The starting design is a 63-residue minibinder set against a voltage-gated potassium channel from Bacillaceae, possibly just one domain of it.

The target sequence is: MNYTNQDHIIIIGWNKKSESAINELLKSNQKVEVVLIDTLERSPVDVSNERVHYIQGSPTEKETLYKANINKAKSVIVFSDDTIPDSSLRDAKTLNVAIVV

The starting binder sequence is: MNAIIFEEFPDYFVVKIISDNPDEIPEIVELNPLIIRAITDSDVDLEEIFDENGEVVFRFRPV

A model of the two together, with the target as the first chain:
């Protein structure tokens, strides 16, 4: 379940915005690989596409980020909105990314 | 490596970019116009660019 390649793009959070972003990234770059992180029990993305990967876990846990090989990623994109009830979740995601980088 | 944080508010979007390599920020901006359009389902205007505690912040407002 660990992603081991590098120069990939990590997407944190599954919603309408991140779905659109993933689709646009795949269209705009034929070689990019995308790793989605969310807590959903099943992958919301079609993992039969070799360029799209899913890691189930909480982005507030460093182990989840390490499974996505975050320290070798090109970029990490965090999607949050005004409906998130706990701003500490957003801060925890940002802190974990800063520690790993 | 870069961290890109999208925050949606009722009337605008904020994109924060944290980079360990400042030379990469222009490249990230080039990628983001298409992504911003895709995630907003609308045209947006860039209202403001400012630096906040080592983060480059972009604020967008829907047209």
């Amino acid at each position: 379940m660990n992603y081991t390649n590098q120069d990939h793009i990590i997407i944190i959070g599954w919603n309408k915005k991140s779905e659109s972003a993933i689709n646009e990234l795949l269209k705009s770059n034929q070689k990019v690989e995308v790793v989605l992180i969310d807590t959903l029990e099943r992958s919301p993305v079609d993992v039969s596409n070799e360029r799209v990967h899913y890691i189930q876990g909480s982005p507030t846990e460093k182990e989840t980020l390490y499974k996505a090989n975050i320290n070798k990623a090109k970029s990490v994109i965090v999607f949050s909105d005004d409906t998130i009830p706990d701003s500490s979740l957003r801060d925890a995601k940002t802190l974990n990314v800063a520690i790993v980088v | 490596m870069n961290a890109i944080i999208f925050e949606e508010f009722p009337d605008y979007f904020v994109v924060k970019i944290i980079s360990d390599n400042p030379d990469e920020i222009p490249e990230i901006v080039e990628l983001n116009p298409l992504i911003i359009r895709a995630i907003t389902d609308s045209d947006v205007d860039l209202e403001e660019i400012f630096d906040e505690n080592g983060e480059v912040v972009f604020r967008f407002r829907p047209v």

The binder's first strand pairs with a target strand: binder Asn2, Ile4 and Phe6 make backbone hydrogen bonds along target Val76, Val78 and Ser80. Beside it, the binder's helix rests Ile35, Ala38 and Ile39 against the target helix spanning Lys17 to Leu25. Salt bridges link binder Glu7, Glu8 and Glu27 to target Arg90, Lys17 and Lys74, respectively.

All structures and outcomes here are a model's predictions, plausible but unmeasured. Each round changes only the binder and is compared with the baseline, the best design so far.

Round 1. What happens with isoleucine in place of both Val14 and Glu55? These strand residues have no lasting contact with the target.

Prediction: The pair is favored by the calculation and becomes the baseline. Neither isoleucine reaches the target. Binder Ile35 gains contact with target Glu24, while binder Ile5 and Ile39 loosen from target Val78 and Lys17. The contacts do not explain the gain, though isoleucine suits strands and may steady the fold.

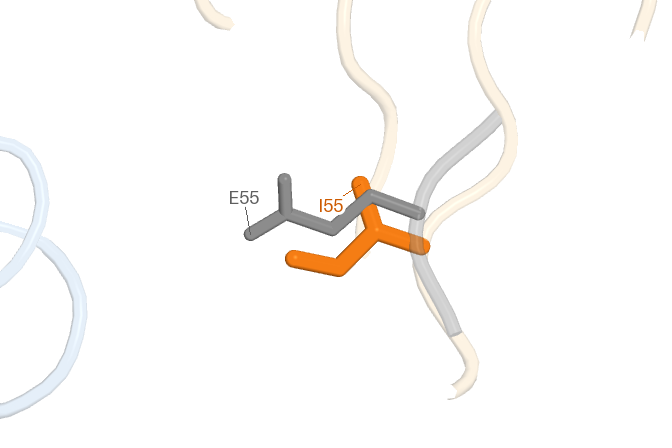
Isoleucine in place of Glu55, with the old side chain gray and the new one orange; target residues, blue in these close-ups, are too distant to appear. Each close-up shows one of several predicted models, with close polar atoms joined by dashes; a bond that most other predictions lack is treated as absent in the text.

Round 2. How does the binder fare with glutamate in place of Ile5 and arginine in place of Ile18? Ile5, on the pairing strand, now only grazes target Val78, and Ile18, on the second strand, has no regular partner.

Prediction: These changes are predicted to improve binding, and both enter the baseline. The pose shifts, with Glu5 resting on target Val78 and hydrogen bonding to target Ser80 and Thr94. Arg18 brushes target Ala98, and binder Met1 and Asn2 engage target Ser75. Glutamate plausibly suits this spot by offering a carbon stem to the valine and oxygens to the hydroxyls, though its share of the gain is not isolated.

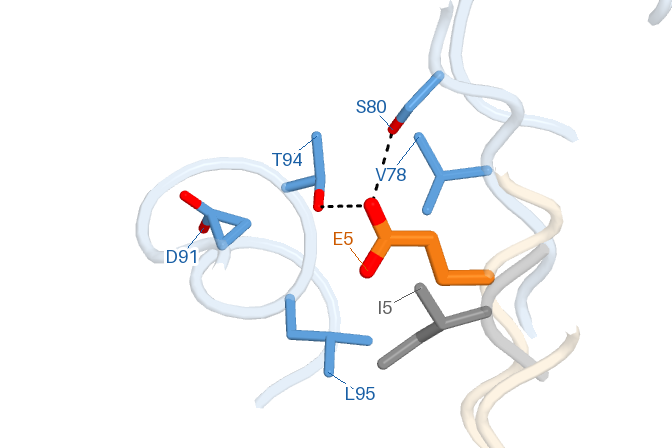
Glutamate in place of Ile5, near target Val78, Ser80 and Thr94.

Round 3. What follows from proline in place of Met1 and arginine in place of Leu34? Met1, at the chain's tip, lies against target Ala73, Ser75 and Val76, while Leu34, on the helix, leans on target Glu24.

Prediction: Predicted affinity falls sharply, and the baseline stays. Arg34 forms a salt bridge with target Glu24, but the pose moves, Pro1 keeps only target Ala73, and binder Ile35 leaves target Phe79. The new charge pair apparently cannot make up for the lost packing.

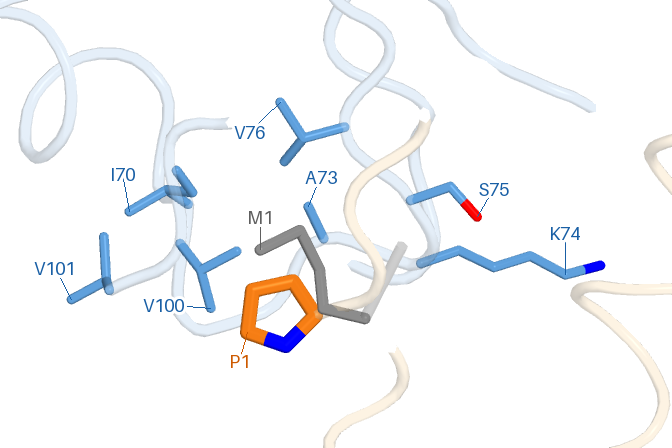
Proline in place of Met1, near target Ala73, Ser75 and Val76.

Round 4. What about isoleucine in place of Ala3 and valine in place of Ile39? Ala3, on the first strand, skims target Val76, and Ile39, on the helix, contacts target Lys17 and Phe79.

Prediction: The calculation strongly disfavors the pair, so it is dropped. Ile3 adds no real contact, and Val39 keeps target Lys17 but loses Phe79. Being one carbon shorter, valine may fail to reach the aromatic ring.

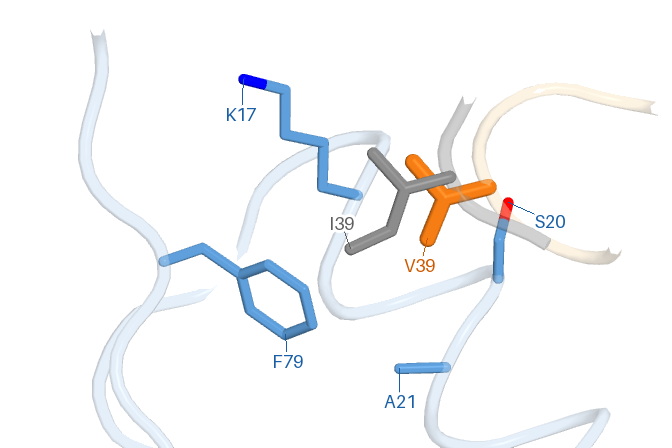
Valine in place of Ile39, near target Lys17, Ala21 and Phe79.

Round 5. What comes of isoleucine in place of Asn2 and tyrosine in place of Glu5? Asn2 pairs with the backbone of target Lys74 and Val76 and hydrogen bonds to target Ser75. Glu5 touches target Val78, Ser80 and Thr94.

Prediction: This variant is far less likely to bind, by the model, and is set aside. No reliable placement emerges, so its contacts cannot be read. Exchanging two compact polar groups for bulkier, greasier ones may cost the strand its hydrogen bonds.

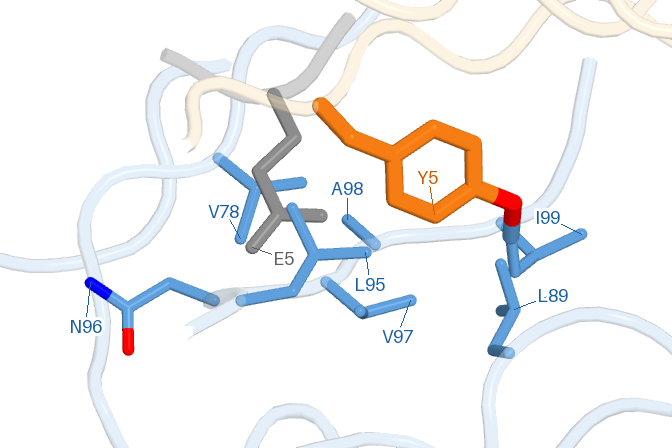
Tyrosine in place of Glu5, with target Val78, Leu95 and Ala98.

Round 6. How does the model respond to proline in place of Glu5, glutamine in place of Glu7, alanine in place of Ile35 and tyrosine in place of Phe50? Glu5 bonds to target Ser80 and Thr94, Glu7 grazes target Ser80 and Arg90, and Ile35 sits on target Ala21 and Phe79. Phe50, on the third strand, has no stable target contact.

Prediction: The set is predicted to destabilize the complex severely and is discarded. The binder's position becomes uncertain. Proline lacks a backbone amide hydrogen and tends to distort strands, while alanine removes hydrophobic bulk, so either could contribute.

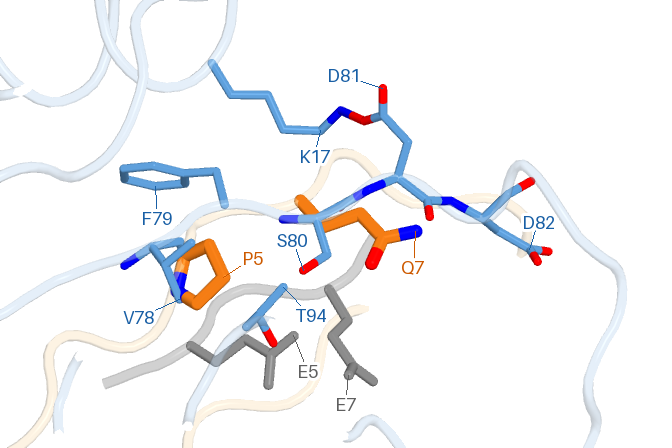
Proline in place of Glu5 and glutamine in place of Glu7, overlaid on the earlier pose near target Val78, Ser80 and Thr94.

Round 7. What is the effect of methionine in place of Asn2 and leucine in place of Glu7? Asn2 engages target Lys74, Ser75 and Val76, whereas Glu7 only skirts target Ser80 and Arg90.

Prediction: Binding is predicted to be greatly impaired, leaving the baseline unchanged. The model cannot dock this variant with confidence. As in round 5, a nonpolar residue displaces Asn2, hinting that its amide matters, although losing Glu7 could also be responsible.

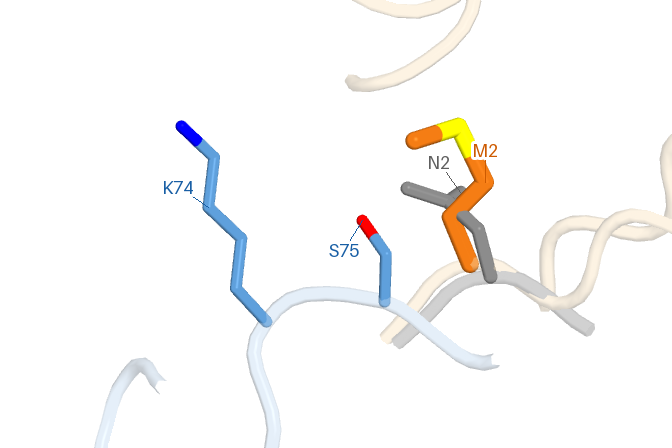
Methionine in place of Asn2, beside target Lys74 and Ser75.

Round 8. Where do aspartate in place of Phe13 and methionine in place of Lys16 lead? Both are on the second strand, where Phe13 has no persistent target contact and Lys16 just reaches target Arg90.

Prediction: The calculation weighs heavily against them, and neither is kept. No dependable pose is found, which such sparse contacts do not explain. Aspartate is a poor strand former and may unsettle the binder's own sheet.

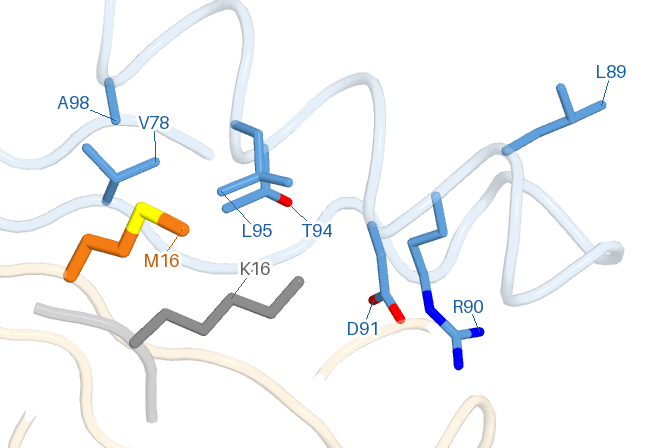
Methionine in place of Lys16, with target Arg90, Asp91 and Thr94.

Round 9. What do lysine in place of Arg18 and methionine in place of Ala38 bring? Arg18 lightly touches target Ala98, and Ala38, on the helix, nestles against target Ser20 and Glu24.

Prediction: There is a steep fall in predicted affinity, so the baseline holds. The binder has no trustworthy pose. Lysine preserves the charge, which makes crowding by methionine between the two helices the likelier, though unproven, cause.

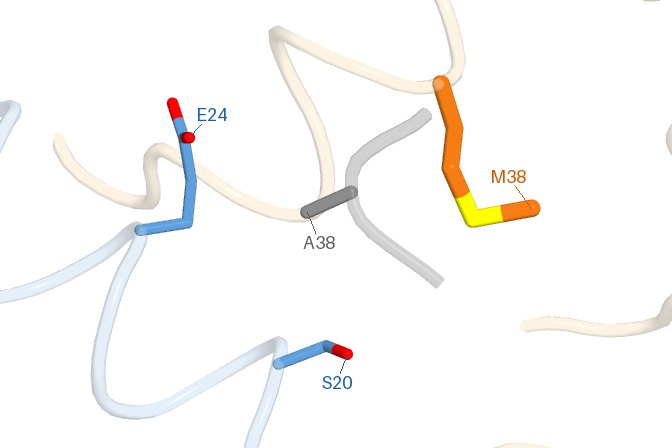
Methionine in place of Ala38, overlaid on the earlier pose beside target Ser20 and Glu24.

Round 10. What happens with proline in place of Met1, valine in place of Ala3, tryptophan in place of Phe13 and arginine in place of Lys16? Met1 covers target Ala73, Ser75 and Val76. Ala3 and Lys16 graze target Val76 and Arg90, respectively, and Phe13 has no steady partner.

Prediction: The set is predicted to stabilize the complex greatly, and all four changes join the baseline. Trp13 now lies against target Lys17, and Pro1 retains the contacts of Met1. Val3 still only skims the target, and Arg16 has no lasting contact. The gain comes despite lost hydrogen bonds, including binder Asn2 to target Ser75 and binder Glu5 to target Thr94. Tryptophan's broad ring suits a lysine's long side chain and may help, but no change is isolated. Proline at the tip, also present in round 3, is evidently tolerable in this company.

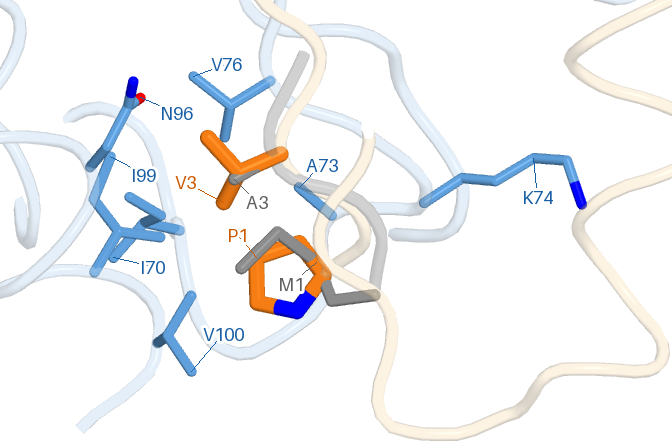
Proline in place of Met1 and valine in place of Ala3, near target Ile70, Ala73 and Val76.

Round 11. How about alanine in place of both Pro1 and Leu34, glutamate in place of Ile4 and glutamine in place of Ile35? Pro1 touches target Ala73, Ser75 and Val76, and Ile4 lies on target Ile77 within the strand pairing. Leu34 meets target Glu24, and Ile35 meets target Ala21 and Phe79.

Prediction: By the model, binding becomes much less likely, and the variant is dropped. It cannot be placed reliably. Putting charged and polar groups against the target's hydrophobic patch is a probable cause.

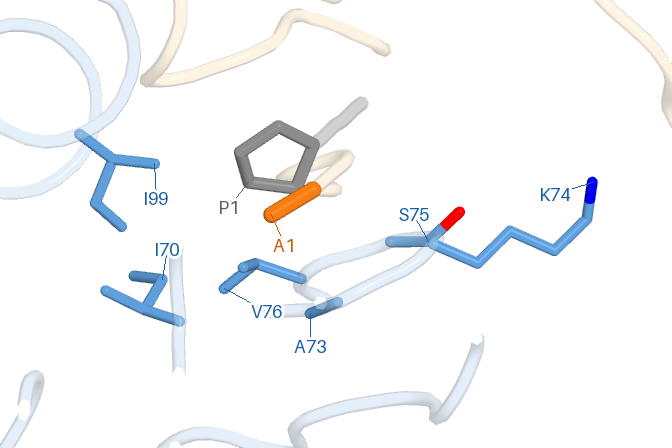
Alanine in place of Pro1, overlaid on the earlier pose near target Ala73, Ser75 and Val76.

Round 12. What results from isoleucine in place of Arg18 and arginine in place of Leu34? Arg18 now has no consistent target contact, and Leu34 rests on target Glu24.

Prediction: The pair is disfavored by the calculation and is not carried forward. Arg34 touches target Glu24 without a salt bridge, Ile18 stays clear of the target, and binder Glu5 slips off target Val78. As in round 3, placing a positive charge by this glutamate brings no evident reward.

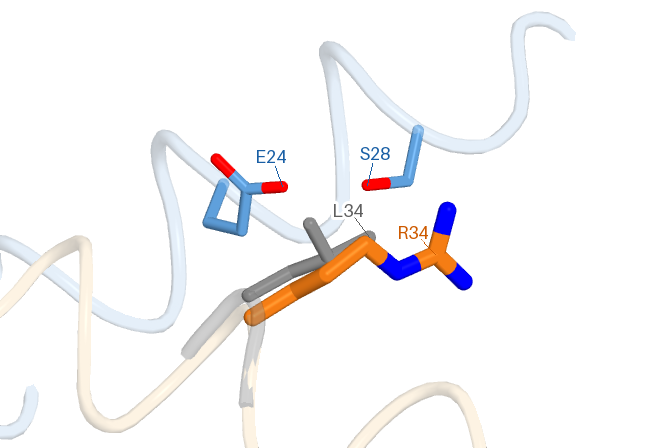
Arginine in place of Leu34, near target Glu24 and Ser28.

Round 13. What follows from arginine in place of both Glu5 and Ile39, methionine in place of Phe6 and isoleucine in place of Glu7? Glu5 contacts target Val78 and Ser80, Phe6 lies on target Ile77 and Phe79, and Glu7 touches target Ser80. Ile39 meets target Lys17 and Phe79.

Prediction: These changes are predicted to impair binding severely, and the baseline remains. The binder adopts a different pose, with Met6 taking the backbone bonds to target Val76 and Val78 that Ile4 made before. Arg5 moves to target Val76 and Val101, Ile7 moves to target Val78 and Ala98, and Arg39 loses contact. The strand seems to have slid two residues, perhaps because Phe6 and Ile39 no longer hold it at target Phe79.

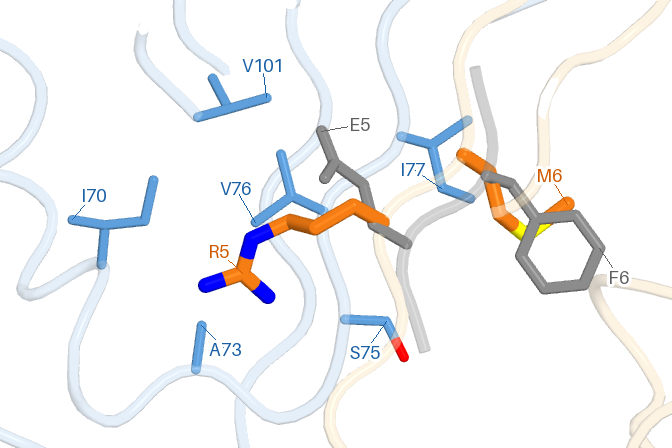
Methionine in place of Phe6 and arginine in place of Glu5, with the old binder overlaid on the new pose near target Val76, Ile77 and Val101.

Round 14. How do valine in place of Glu5 and lysine in place of Leu34 fare? Glu5 rests on target Val78 and hydrogen bonds to target Ser80, while Leu34 touches target Glu24.

Prediction: Predicted affinity falls, so neither change is kept. Val5 touches only target Thr94, and Lys34 meets target Glu24 without a salt bridge. Binder Leu31 gains contact with target Leu25, but that may not offset losing glutamate's contacts.

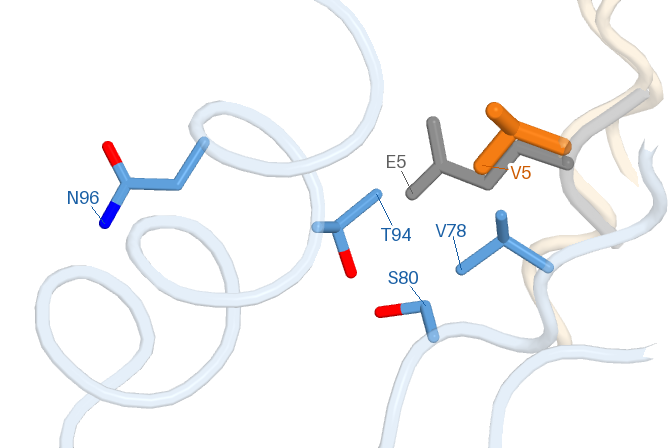
Valine in place of Glu5, near target Val78, Ser80 and Thr94.

Round 15. What about glutamine in place of Glu5 and methionine in place of Glu8? Glu5 contacts target Val78 and Ser80, and Glu8, further along the strand, forms a salt bridge with target Lys17.

Prediction: The complex is predicted to be strongly destabilized, and the baseline stands. Gln5 hydrogen bonds to target Ser80 and Thr94 but leaves Val78. Met8 touches target Lys17 but cannot pair with its charge. Hydrogen bonds alone seem insufficient here, and the loss of one or both negative charges may be the cause.

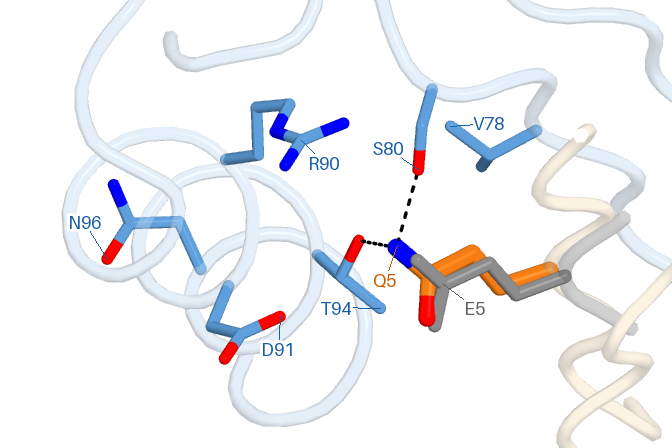
Glutamine in place of Glu5, near target Val78, Ser80 and Thr94.

Round 16. What comes of tyrosine in place of Phe9 and glutamine in place of Arg18? Phe9, on the first strand, brushes target Asp82, and Arg18 has no lasting target contact.

Prediction: The model finds this variant much less likely to bind, and it is set aside. Tyr9 grazes target Pro85 and Arg90, and Gln18 grazes target Thr94 and Ala98. Such faint contacts do not account for so large a loss.

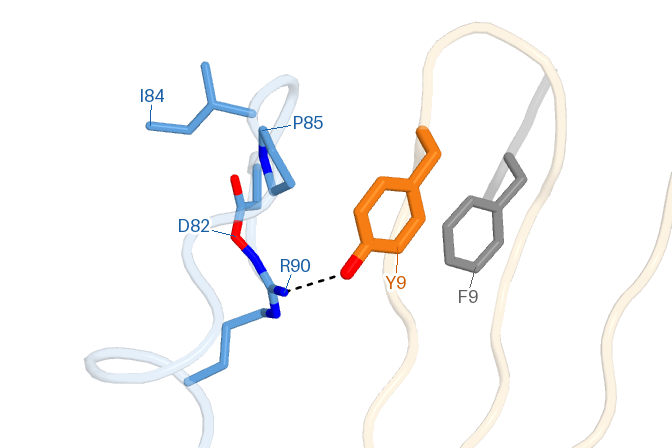
Tyrosine in place of Phe9, near target Asp82, Pro85 and Arg90.

The best design is the baseline from round 10, which also carries the changes of rounds 1 and 2. It has a confidently modelled interface and is predicted to bind far better than the start.

Its sequence is: PNVIEFEEFPDYWIVRIRSDNPDEIPEIVELNPLIIRAITDSDVDLEEIFDENGIVVFRFRPV

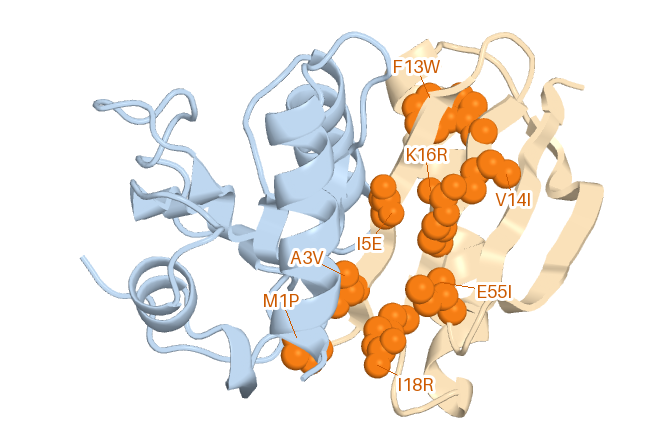
The final complex, with the target pale blue, the binder pale orange and the side chains that differ from the start as orange spheres.

For this target, the predictions favor a binder strand paired through positions 2, 4 and 6 with target Lys74 to Ser80. They favor substantial hydrophobic side chains, binder Ile4, Phe6, Ile35 and Ile39, over target Ile77, Phe79 and Ala21. Around that core, they favor binder Pro1 over target Ala73 and Val76, polar Asn2 beside target Lys74 and Ser75, and Glu5 at target Val78 and Ser80. Target Lys17 is best met by acidic Glu8 and aromatic Trp13, and target Lys74 by acidic Glu27. Facing target Glu24, the preferred binder residues are Leu34 and small Ala38.

The predictions argue against proline within the pairing strand, smaller or polar residues in the hydrophobic core, bulk at binder position 38 and positive charge at 34. Every variant that replaces Glu5 or Arg18 is also disfavored, though Arg18 has no clear role at the interface. Since the changes always come in groups, these preferences are inferences from combinations.